Side-chain changes in an antibody Fv modelled against a MarR family regulator

The site on this MarR family DNA-binding transcriptional regulator from Nesterenkonia posed a mixed chemical problem. Its helices presented nonpolar side chains that needed covering, but among them lay acidic, basic and neutral polar groups that would need partners if shielded from water. The binder, an antibody Fv, approached this surface mainly through a long, phenylalanine-rich CDR-H3. All structures, and the effect of every change, were computed rather than measured.

Target sequence: MASSEETAATRSEETAAPRAAGPAPETPGASSEREPRGRHDLTGSSPKARAWRSFFETSAIISDRMEKRLHSSTGLRLTDYNLMLLLAEAEGNQLRMGELAAGMVFSPSRLSYQVKSLQKRGLIDRFADTEDRRGMTAQLTEEGHRVFEQASRLHATHIKQLFHPAVDDAEAEALREICEQIKDTVAAADKS

Starting design: VH: QVQLVQSGAEVKKPGSSVKVSCKASGGWFDSYTFSWVRQAPGQGLEWMGGINPLLDIVNYAQKFQGRVTITADESTSTAYMELSSLRSEDTAVYYCARKKEYIGFFFFVRRIQKIIWGQGTTVTVSS VL: QSALTQPASVSASPGQSITISCTGTSSDVGNLRRVSWYQQHPGKAPKLLIFDVRVRTSGVSHRFSGSKSGNTASLTISGLQAEDEADYYCASKTASPPLVFGTGTKVTVL

The two are predicted to dock like this:
Amino acid sequence: MASSEETAATRSEETAAPRAAGPAPETPGASSEREPRGRHDLTGSSPKARAWRSFFETSAIISDRMEKRLHSSTGLRLTDYNLMLLLAEAEGNQLRMGELAAGMVFSPSRLSYQVKSLQKRGLIDRFADTEDRRGMTAQLTEEGHRVFEQASRLHATHIKQLFHPAVDDAEAEALREICEQIKDTVAAADKS
Amino acid sequence: QVQLVQSGAEVKKPGSSVKVSCKASGGWFDSYTFSWVRQAPGQGLEWMGGINPLLDIVNYAQKFQGRVTITADESTSTAYMELSSLRSEDTAVYYCARKKEYIGFFFFVRRIQKIIWGQGTTVTVSS
Amino acid sequence: QSALTQPASVSASPGQSITISCTGTSSDVGNLRRVSWYQQHPGKAPKLLIFDVRVRTSGVSHRFSGSKSGNTASLTISGLQAEDEADYYCASKTASPPLVFGTGTKVTVL
């Protein structure tokens, strides 16, 4: 979770723009003598602040709903699904542990713990890497692949129920482009 | 080893239609995205369209809109591309390509991409 | 006409390095955020070498590298070898989801 101190300071300085008292036409007693609310409230006063809040709140709502349904149906958490997805997309449904850790952006110990958990459920096997004697390879079992496919179909159902009816094609494309622009910004910042 | 096997070469007259098939081994057909790409003699690659059966999505390149139909039969693990109103400039090798593409969650992962291509189907359009 | 432009040909001697450019022609197709590179030997189907600008697929030599600057993506082949003689295509997604291929570059090893 992002630090609230850093976020709060940035948000406060970002809202220096609005001092928009007085654009409205006159009505009796409707004078804007009151101080405009939210001039200092980043989330309430600008389109970018509102979009930021909506983006993350919506993502959290969707992720929570999806994880609850996924877990009740398959026993998988979202991170289990993502790990098994990497294996399912790989040739032979297997990856070296180092490749899998890089894909998940996990420390080796965090990955090992999660893989062991899935191994105990019979969903993943681990075995010695044929190319690197010190390395281990993780592979989906037949049952792991079956469970993952079930989870993947459930996820597709959520997209069709929650996302597809909420946006039209133009809106979906705009969202995709905006997300790509944000990813480019993050990538550029990481290089500097 | 997963393979894509395409139907055999065809010779067609202008104005007719051709339907090329692309059969996938491996049994998880609805978890794949299929694309159709063609290459006229001495020319570059041209994307025609694709299908994602899991999301019920079919997309066509604008150049082929109205003439191309891309379908999939999950029971036989076979994708199809039908091109109608054939012209001599439709003479080309037609490739299918498959990518394992599952729906990811919002969490960041660095996905691995593997694309498998069919052997190509030569379609000749001549009078 | 293709929205992604490549030089028609590039040649060099074994052991040298070459760079193939891929330039977008409009903002609709030319942001190149997710450029891929394909290799095609004569009579063969294309093979994906690189995706997401610089990520090599499994089994692709580290002699192949990808980069991007502005509206131009580049594929670099270092230590050129005879088997690298082939046609090379960039590809990118547009604002709508179709894939667009570049015009293609023939690499000749002298």
């Amino acid at each position: 979770m992002a630090s609230s101190e850093e976020t709060a300071a940035t948000r406060s300085e970002e809202t220096a723009a609005p001092r928009a008292a007085g654009p409205a036409p006159e009505t009796p007693g409707a004078s804007s003598e009151r101080e405009p609310r939210g001039r200092h409230d980043l989330t309430g006063s600008s389109p970018k602040a509102r979009a930021w809040r909506s983006f993350f709140e919506t993502s959290a709502i969707i992720s929570d709903r999806m994880e609850k349904r996924l877990h009740s149906s398959t026993g998988l958490r979202l991170t289990d699904y993502n790990l098994m997805l990497l294996l399912a997309e790989a040739e032979g449904n297997q990856l070296r542990m180092g490749e899998l850790a890089a894909g998940m952006v996990f420390s080796p110990s965090r990955l090992s713990y999660q893989v062991k958990s899935l191994q105990k459920r019979g969903l993943i096997d681990r075995f010695a890497d044929t190319e690197d004697r010190r390395g281990m390879t993780a592979q989906l079992t037949e049952e792991g692949h079956r469970v993952f496919e079930q989870a993947s179909r459930l996820h597709a159902t959520h997209i069709k129920q929650l996302f597809h009816p909420a946006v039209d094609d133009a809106e979906a494309e705009a969202l995709r482009e905006i997300c790509e622009q944000i990813k480019d910004t993050v990538a550029a910042a990481d290089k500097s | 080893q997963v393979q894509l096997v395409q139907s055999g070469a065809e010779v067609k007259k202008p104005g007719s239609s051709v339907k090329v098939s692309c059969k996938a081994s491996g049994g998880w057909f609805d978890s794949y995205t299929f694309s159709w790409v063609r290459q006229a003699p001495g020319q570059g690659l041209e994307w025609m369209g694709g299908i994602n059966p899991l999301l019920d999505i079919v997309n066509y390149a604008q150049k082929f809109q109205g003439r191309v139909t891309i379908t999939a039969d999950e029971s036989t693990s076979t994708a199809y591309m039908e091109l109608s109103s054939l012209r001599s400039e439709d003479t080309a090798v037609y490739y299918c390509a498959r990518k394992k593409e599952y729906i990811g969650f919002f969490f960041f992962v660095r996905r691995i991409q593997k694309i498998i291509w069919g052997q190509g189907t030569t379609v000749t359009v001549s009078s | 006409q293709s929205a992604l432009t490549q030089p028609a040909s590039v040649s060099a001697s074994p052991g040298q390095s070459i760079t193939i450019s891929c330039t977008g022609t409009s903002s609709d197709v030319g942001n190149l955020r997710r450029v891929s590179w394909y290799q095609q030997h004569p009579g063969k189907a294309p093979k994906l070498l690189i995706f997401d600008v610089r990520v090599r697929t499994s089994g692709v030599s580290h002699r192949f590298s990808g980069s991007k600057s502005g509206n131009t993506a580049s594929l670099t082949i270092s230590g050129l070898q005879a088997e690298d003689e082939a046609d090379y295509y960039c590809a990118s997604k547009t604002a709508s989801p179709p894939l667009v291929f570049g015009t293609g570059t023939k690499v000749t090893v002298l």

The prefixes H: and L: mark the binder's heavy and light chains, and residues without a prefix belong to the target. Numbering is sequential along each chain rather than by an antibody scheme. Each mutant was built on the working design, the best so far, and compared with it.

Mutant 1. The predicted outcome of H:E101->K, H:I103->L and L:R34->Y was a loss of engagement. In CDR-H3, H:E101 had only grazed E89, while H:I103 had lain against H155, A156 and I159. In CDR-L1, L:R34 had formed a salt bridge with E180. The mutant could not be placed reliably on the target, so no single change could be blamed, and the starting design stayed.

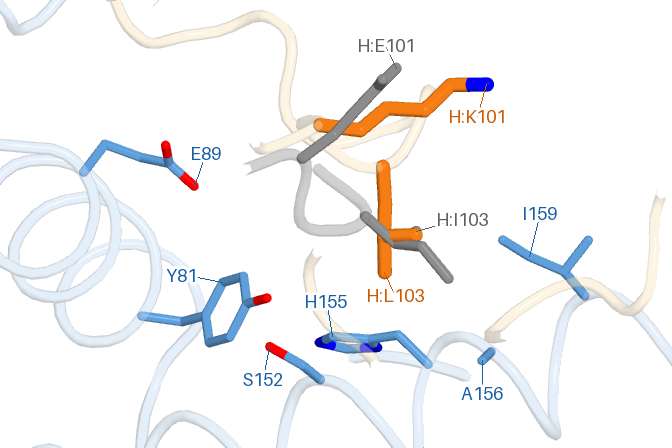
H:I103->L and H:E101->K near Y81, E89, H155 and I159, with old side chains in gray, new ones in orange and target residues in blue. These views use one predicted model apiece and draw its polar contacts as dashes; the text follows the consensus of the predictions, so the two can differ.

Mutant 2. In the calculations, H:L55->Y, H:D56->Y and H:R111->Y together appeared to compromise binding. H:L55, in CDR-H2, had made only glancing contacts, but its neighbour H:D56 had paired with K160, and H:R111 in CDR-H3 with E89. Uncharged tyrosine could replace neither salt bridge, a plausible cost, although no dependable pose emerged to support this. The changes were dropped.

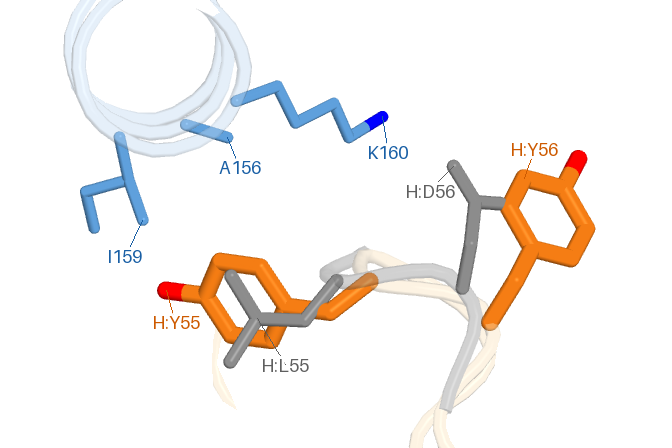
H:L55->Y and H:D56->Y, laid onto the earlier pose, beside A156, I159 and K160.

Mutant 3. The model suggested that H:Y102->F, H:F107->P and L:A95->R left affinity about where it was. Without its hydroxyl, the CDR-H3 ring at H:102 lost its hydrogen bond to E149 but remained against L85 and F148. Proline at H:107 gave up contact with L78 and T79, whereas the longer arginine in CDR-L3 settled against E173. The pose shifted, and gains may have offset losses. The working design was unchanged.

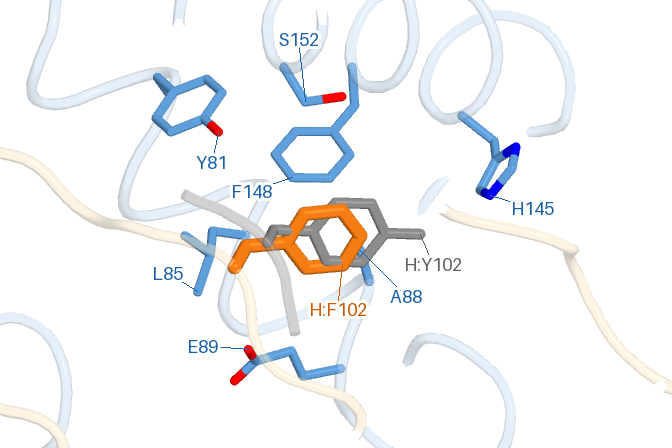
H:Y102->F among L85, A88, E89, F148 and S152.

Mutant 4. With H:G104->A, H:F108->M and L:R34->Q, predicted binding worsened. Within CDR-H3, the H:G104 backbone had hydrogen-bonded to H155 and H:F108 had rested on V105. Glutamine removed the charge with which L:R34 had met E180. The modelled complex was too uncertain to separate these effects, and none of the changes was kept.

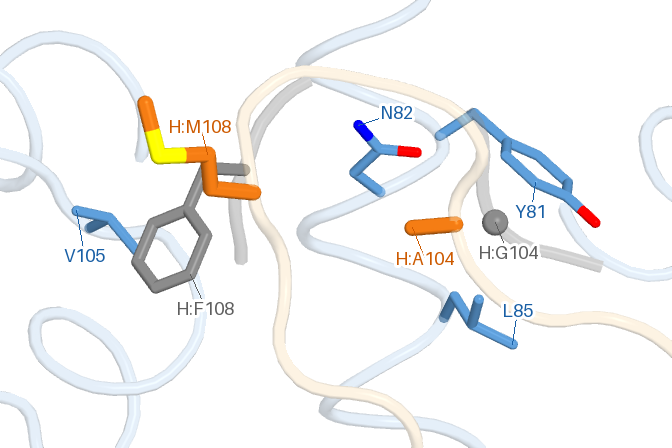
H:F108->M and H:G104->A with Y81, N82, L85 and V105.

Mutant 5. The H:Y102->F, H:R110->K mutant's predicted engagement faded. Phenylalanine again lacked the hydroxyl for E149. H:R110, in CDR-H3, had bonded to G103 backbone to backbone, which lysine could in principle also do. With no trustworthy pose, the loss went unexplained, and the pair was set aside.

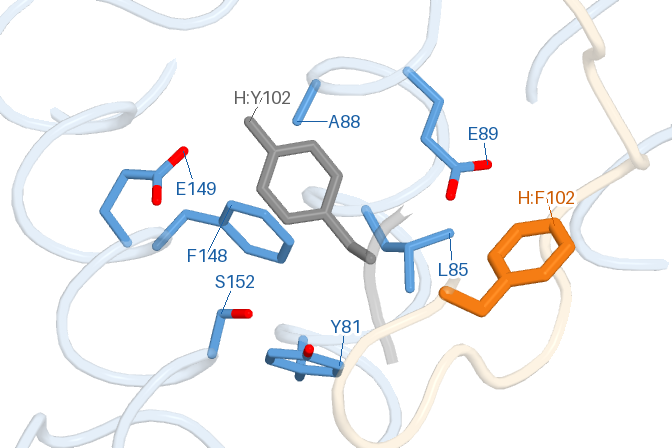
H:Y102->F, laid onto the earlier pose, near L85, E89, F148 and E149.

Mutant 6. Swapping in H:E101->S alone gave what was predicted to be a stronger binder. The glutamate had sat at the fringe of E89, and the serine made no lasting target contact, so the benefit may have come from removing a negative charge beside an acidic residue. The pose also shifted, bringing H:W28 of CDR-H1 against N93 and E142, and H:L55 against I159. This became the working design.

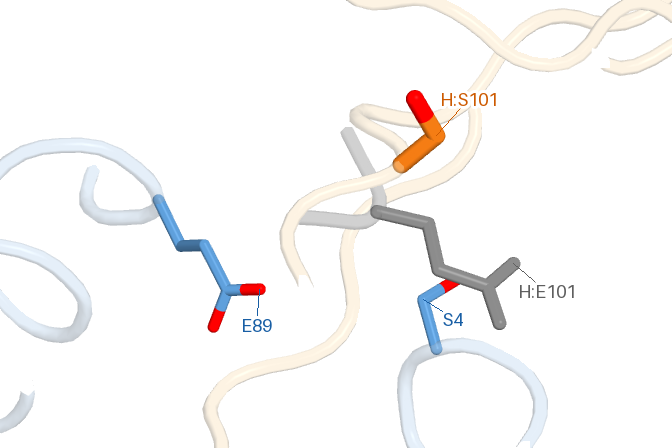
H:E101->S with S4 and E89.

Mutant 7. The computed outcome of H:G104->P and L:A95->R was an improvement. By this stage the glycine only brushed its target neighbours, whereas proline nestled against L85 and may also have stiffened the loop. At L:95, arginine kept alanine's contact with E173 while bringing positive charge to an acidic stretch of helix. The credit could not be divided, and both changes were carried forward.

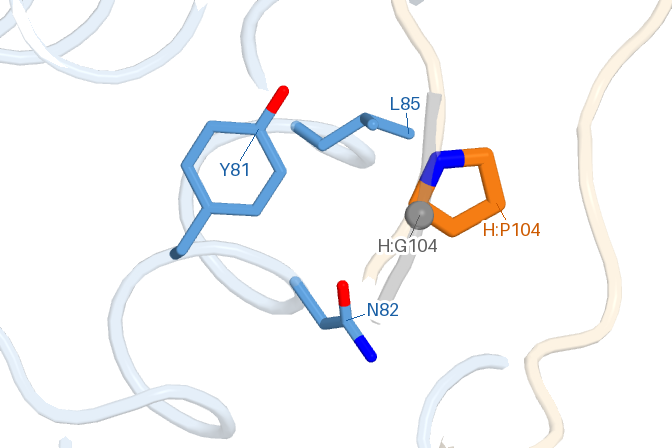
H:G104->P beside Y81, N82 and L85.

Mutant 8. In the modelling, H:Y102->F with H:I103->L appeared to compromise binding severely. The ring at H:102 lost the hydrogen bond to E149 and its contacts with A88 and S152. Leucine retained the backbone hydrogen bonds to Y81 and H155 and still met I159, but no longer packed against H155. Either change could have contributed, and both were discarded.

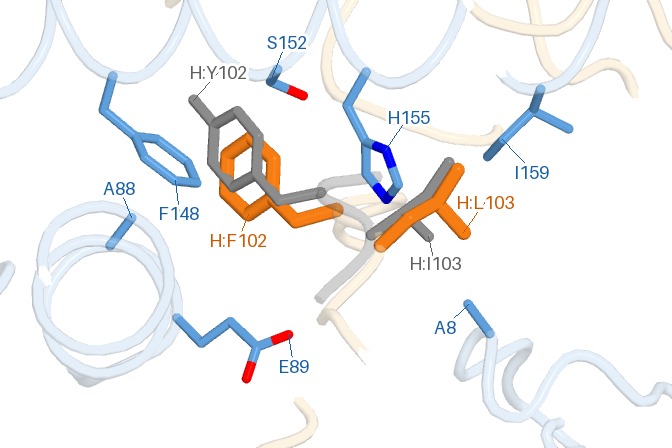
H:Y102->F and H:I103->L amid A88, E89, F148, S152, H155 and I159.

Mutant 9. The model suggested that H:Y102->F by itself left affinity far lower than before. The ring still lay against L85, A88 and F148, but E149 lost its hydrogen bonds from both this position and H:S31 in CDR-H1, and H:F107 lost its contacts with T79 and N82. The hydroxyl therefore seemed to anchor this pose. Mutant 3 had tolerated its removal, but with other changes and a shifted pose, so its importance probably depended on context. Tyrosine stayed.

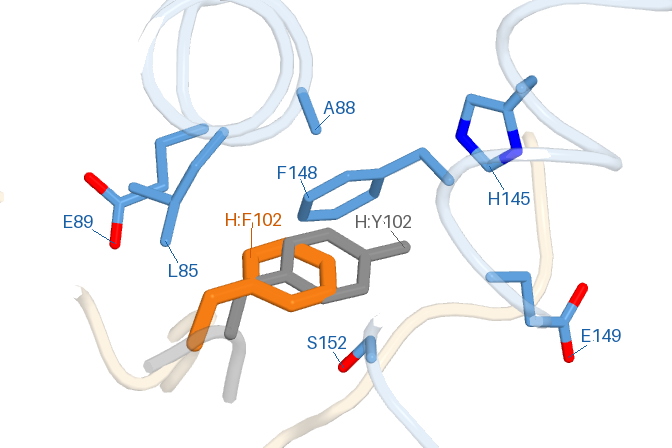
H:Y102->F with L85, A88, F148, E149 and S152.

Mutant 10. With H:F106->L, predicted binding held. This CDR-H3 phenylalanine had covered I62 and S63, and the smaller leucine reached only S63. Elsewhere, H:W28 regained contact with N93 and H:F107 lost a backbone hydrogen bond to N82. The ring appeared dispensable, but replacing it offered no advantage, and the working design stood.

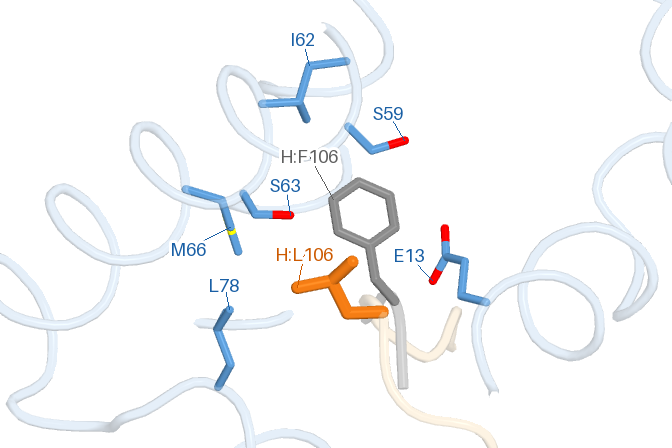
H:F106->L near S59, I62, S63 and M66.

Mutant 11. Predicted engagement by the H:D30->F, H:F106->L mutant weakened. Leucine behaved as before and had been neutral alone, which pointed to the CDR-H1 change. H:D30 had hydrogen-bonded to H145, though uncomfortably close to the like charge of E149. Phenylalanine removed both interactions and leaned on E149 and R153 instead, apparently a poor setting for a nonpolar ring. Neither change was retained.

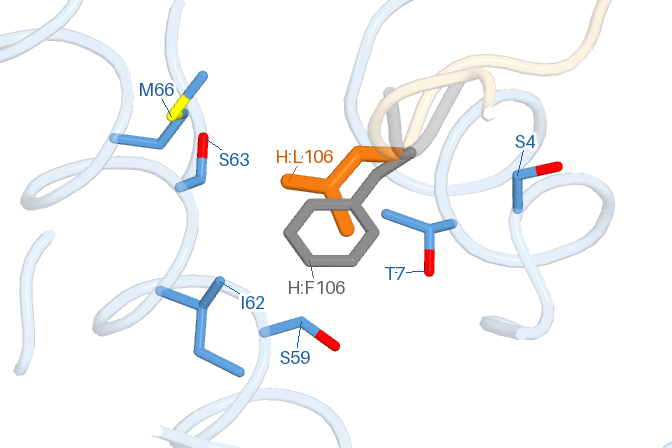
H:F106->L alongside S59, I62, S63 and M66.

Mutant 12. Introducing H:F108->L, H:R110->Y and L:R34->Y yielded a stronger predicted binder. Leucine preserved the contact with V105, and H:Y110 joined it there while keeping the backbone bond to G103. L:R34 had by now lost steady contact with the target, whereas tyrosine lay against E180 and hydrogen-bonded to both E180 and K183, as suits a hydroxyl that can donate and accept. L:R95 also gained a salt bridge to E177, while L:R33 lost one. No change was isolated, and L:R34->Y had also been part of the weaker mutant 1. All three entered the working design.

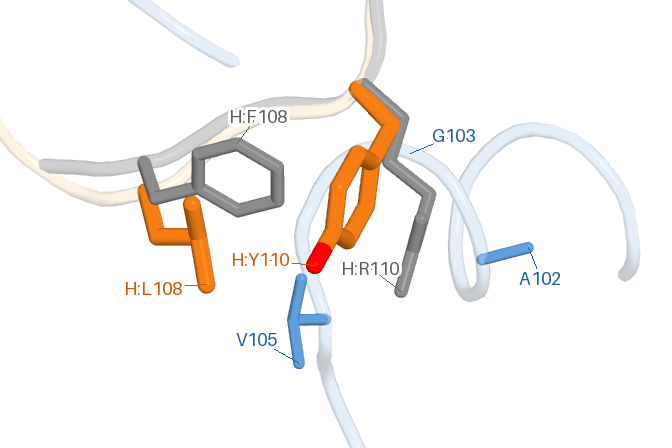
H:R110->Y and H:F108->L with A102, G103 and V105.

Mutant 13. The expected outcome of H:D30->F, H:T33->V and H:F105->V was a large loss. In CDR-H3, H:F105 had spanned I62, S63, M66, L78 and H155, with a backbone hydrogen bond to N82. Valine reached only L78 and Y81, probably underfilling this largely nonpolar pocket. The H:D30 bond to H145 was again lost, while neither residue at H:33 in CDR-H1 held the target. The pose shifted, blame could not be apportioned, and the mutant was dropped.

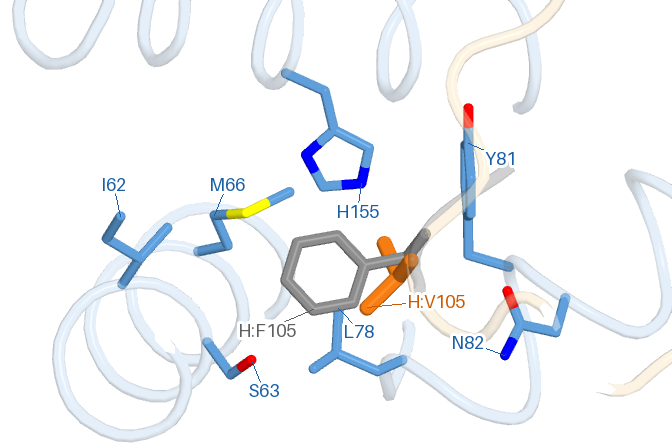
H:F105->V among I62, S63, M66, L78, Y81 and H155.

Mutant 14. In the calculations, H:I103->L alone appeared to weaken binding. As in mutant 8, the backbone bonds and the I159 contact survived but packing against H155 did not, and here the pose shifted. Isoleucine branches nearer the backbone than leucine, and that shape seemed to fit better beside the histidine. Isoleucine was kept.

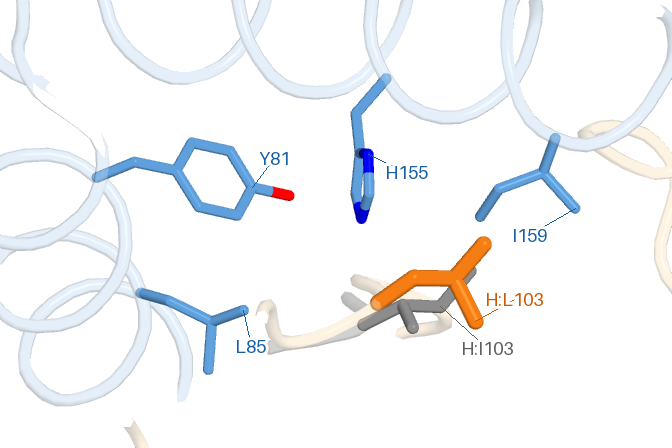
H:I103->L with Y81, L85, H155 and I159.

The best design overall was mutant 12, carrying H:E101->S, H:G104->P, H:F108->L, H:R110->Y, L:R34->Y and L:A95->R. It was predicted to bind far better than the starting design, although its modelled interface was only moderately certain.

Final design: VH: QVQLVQSGAEVKKPGSSVKVSCKASGGWFDSYTFSWVRQAPGQGLEWMGGINPLLDIVNYAQKFQGRVTITADESTSTAYMELSSLRSEDTAVYYCARKKSYIPFFFLVYRIQKIIWGQGTTVTVSS VL: QSALTQPASVSASPGQSITISCTGTSSDVGNLRYVSWYQQHPGKAPKLLIFDVRVRTSGVSHRFSGSKSGNTASLTISGLQAEDEADYYCASKTRSPPLVFGTGTKVTVL

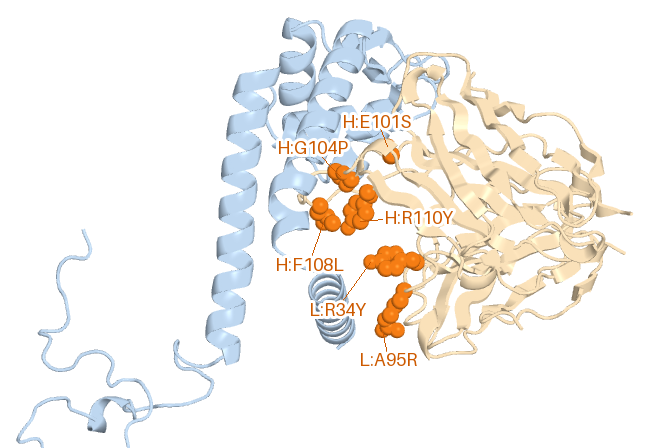
The whole final complex, with the target in pale blue, the binder in pale orange and side chains that differ from the start as orange spheres.

The predictions favored a CDR-H3 with tyrosine at H:102, its ring against L85 and F148 and its hydroxyl on E149, isoleucine at H:103 beside H155 and I159, and a small neutral residue at H:101. Evidence from combined changes also supported a large nonpolar ring at H:105, proline at H:104, and leucine and tyrosine at H:108 and H:110 over V105, while H:106 tolerated leucine. Around this core, the favored design matched the target's polar groups: H:D30 with H145, H:D56 with K160, H:R111 with E89, and L:R33, L:Y34 and L:R95 with the acidic helix running from E173 to D184. The predictions argued against an acid near E89, against trading these polar partners for groups unable to replace their bonds, and against assuming that a conservative change at H:102 or H:103 would be harmless.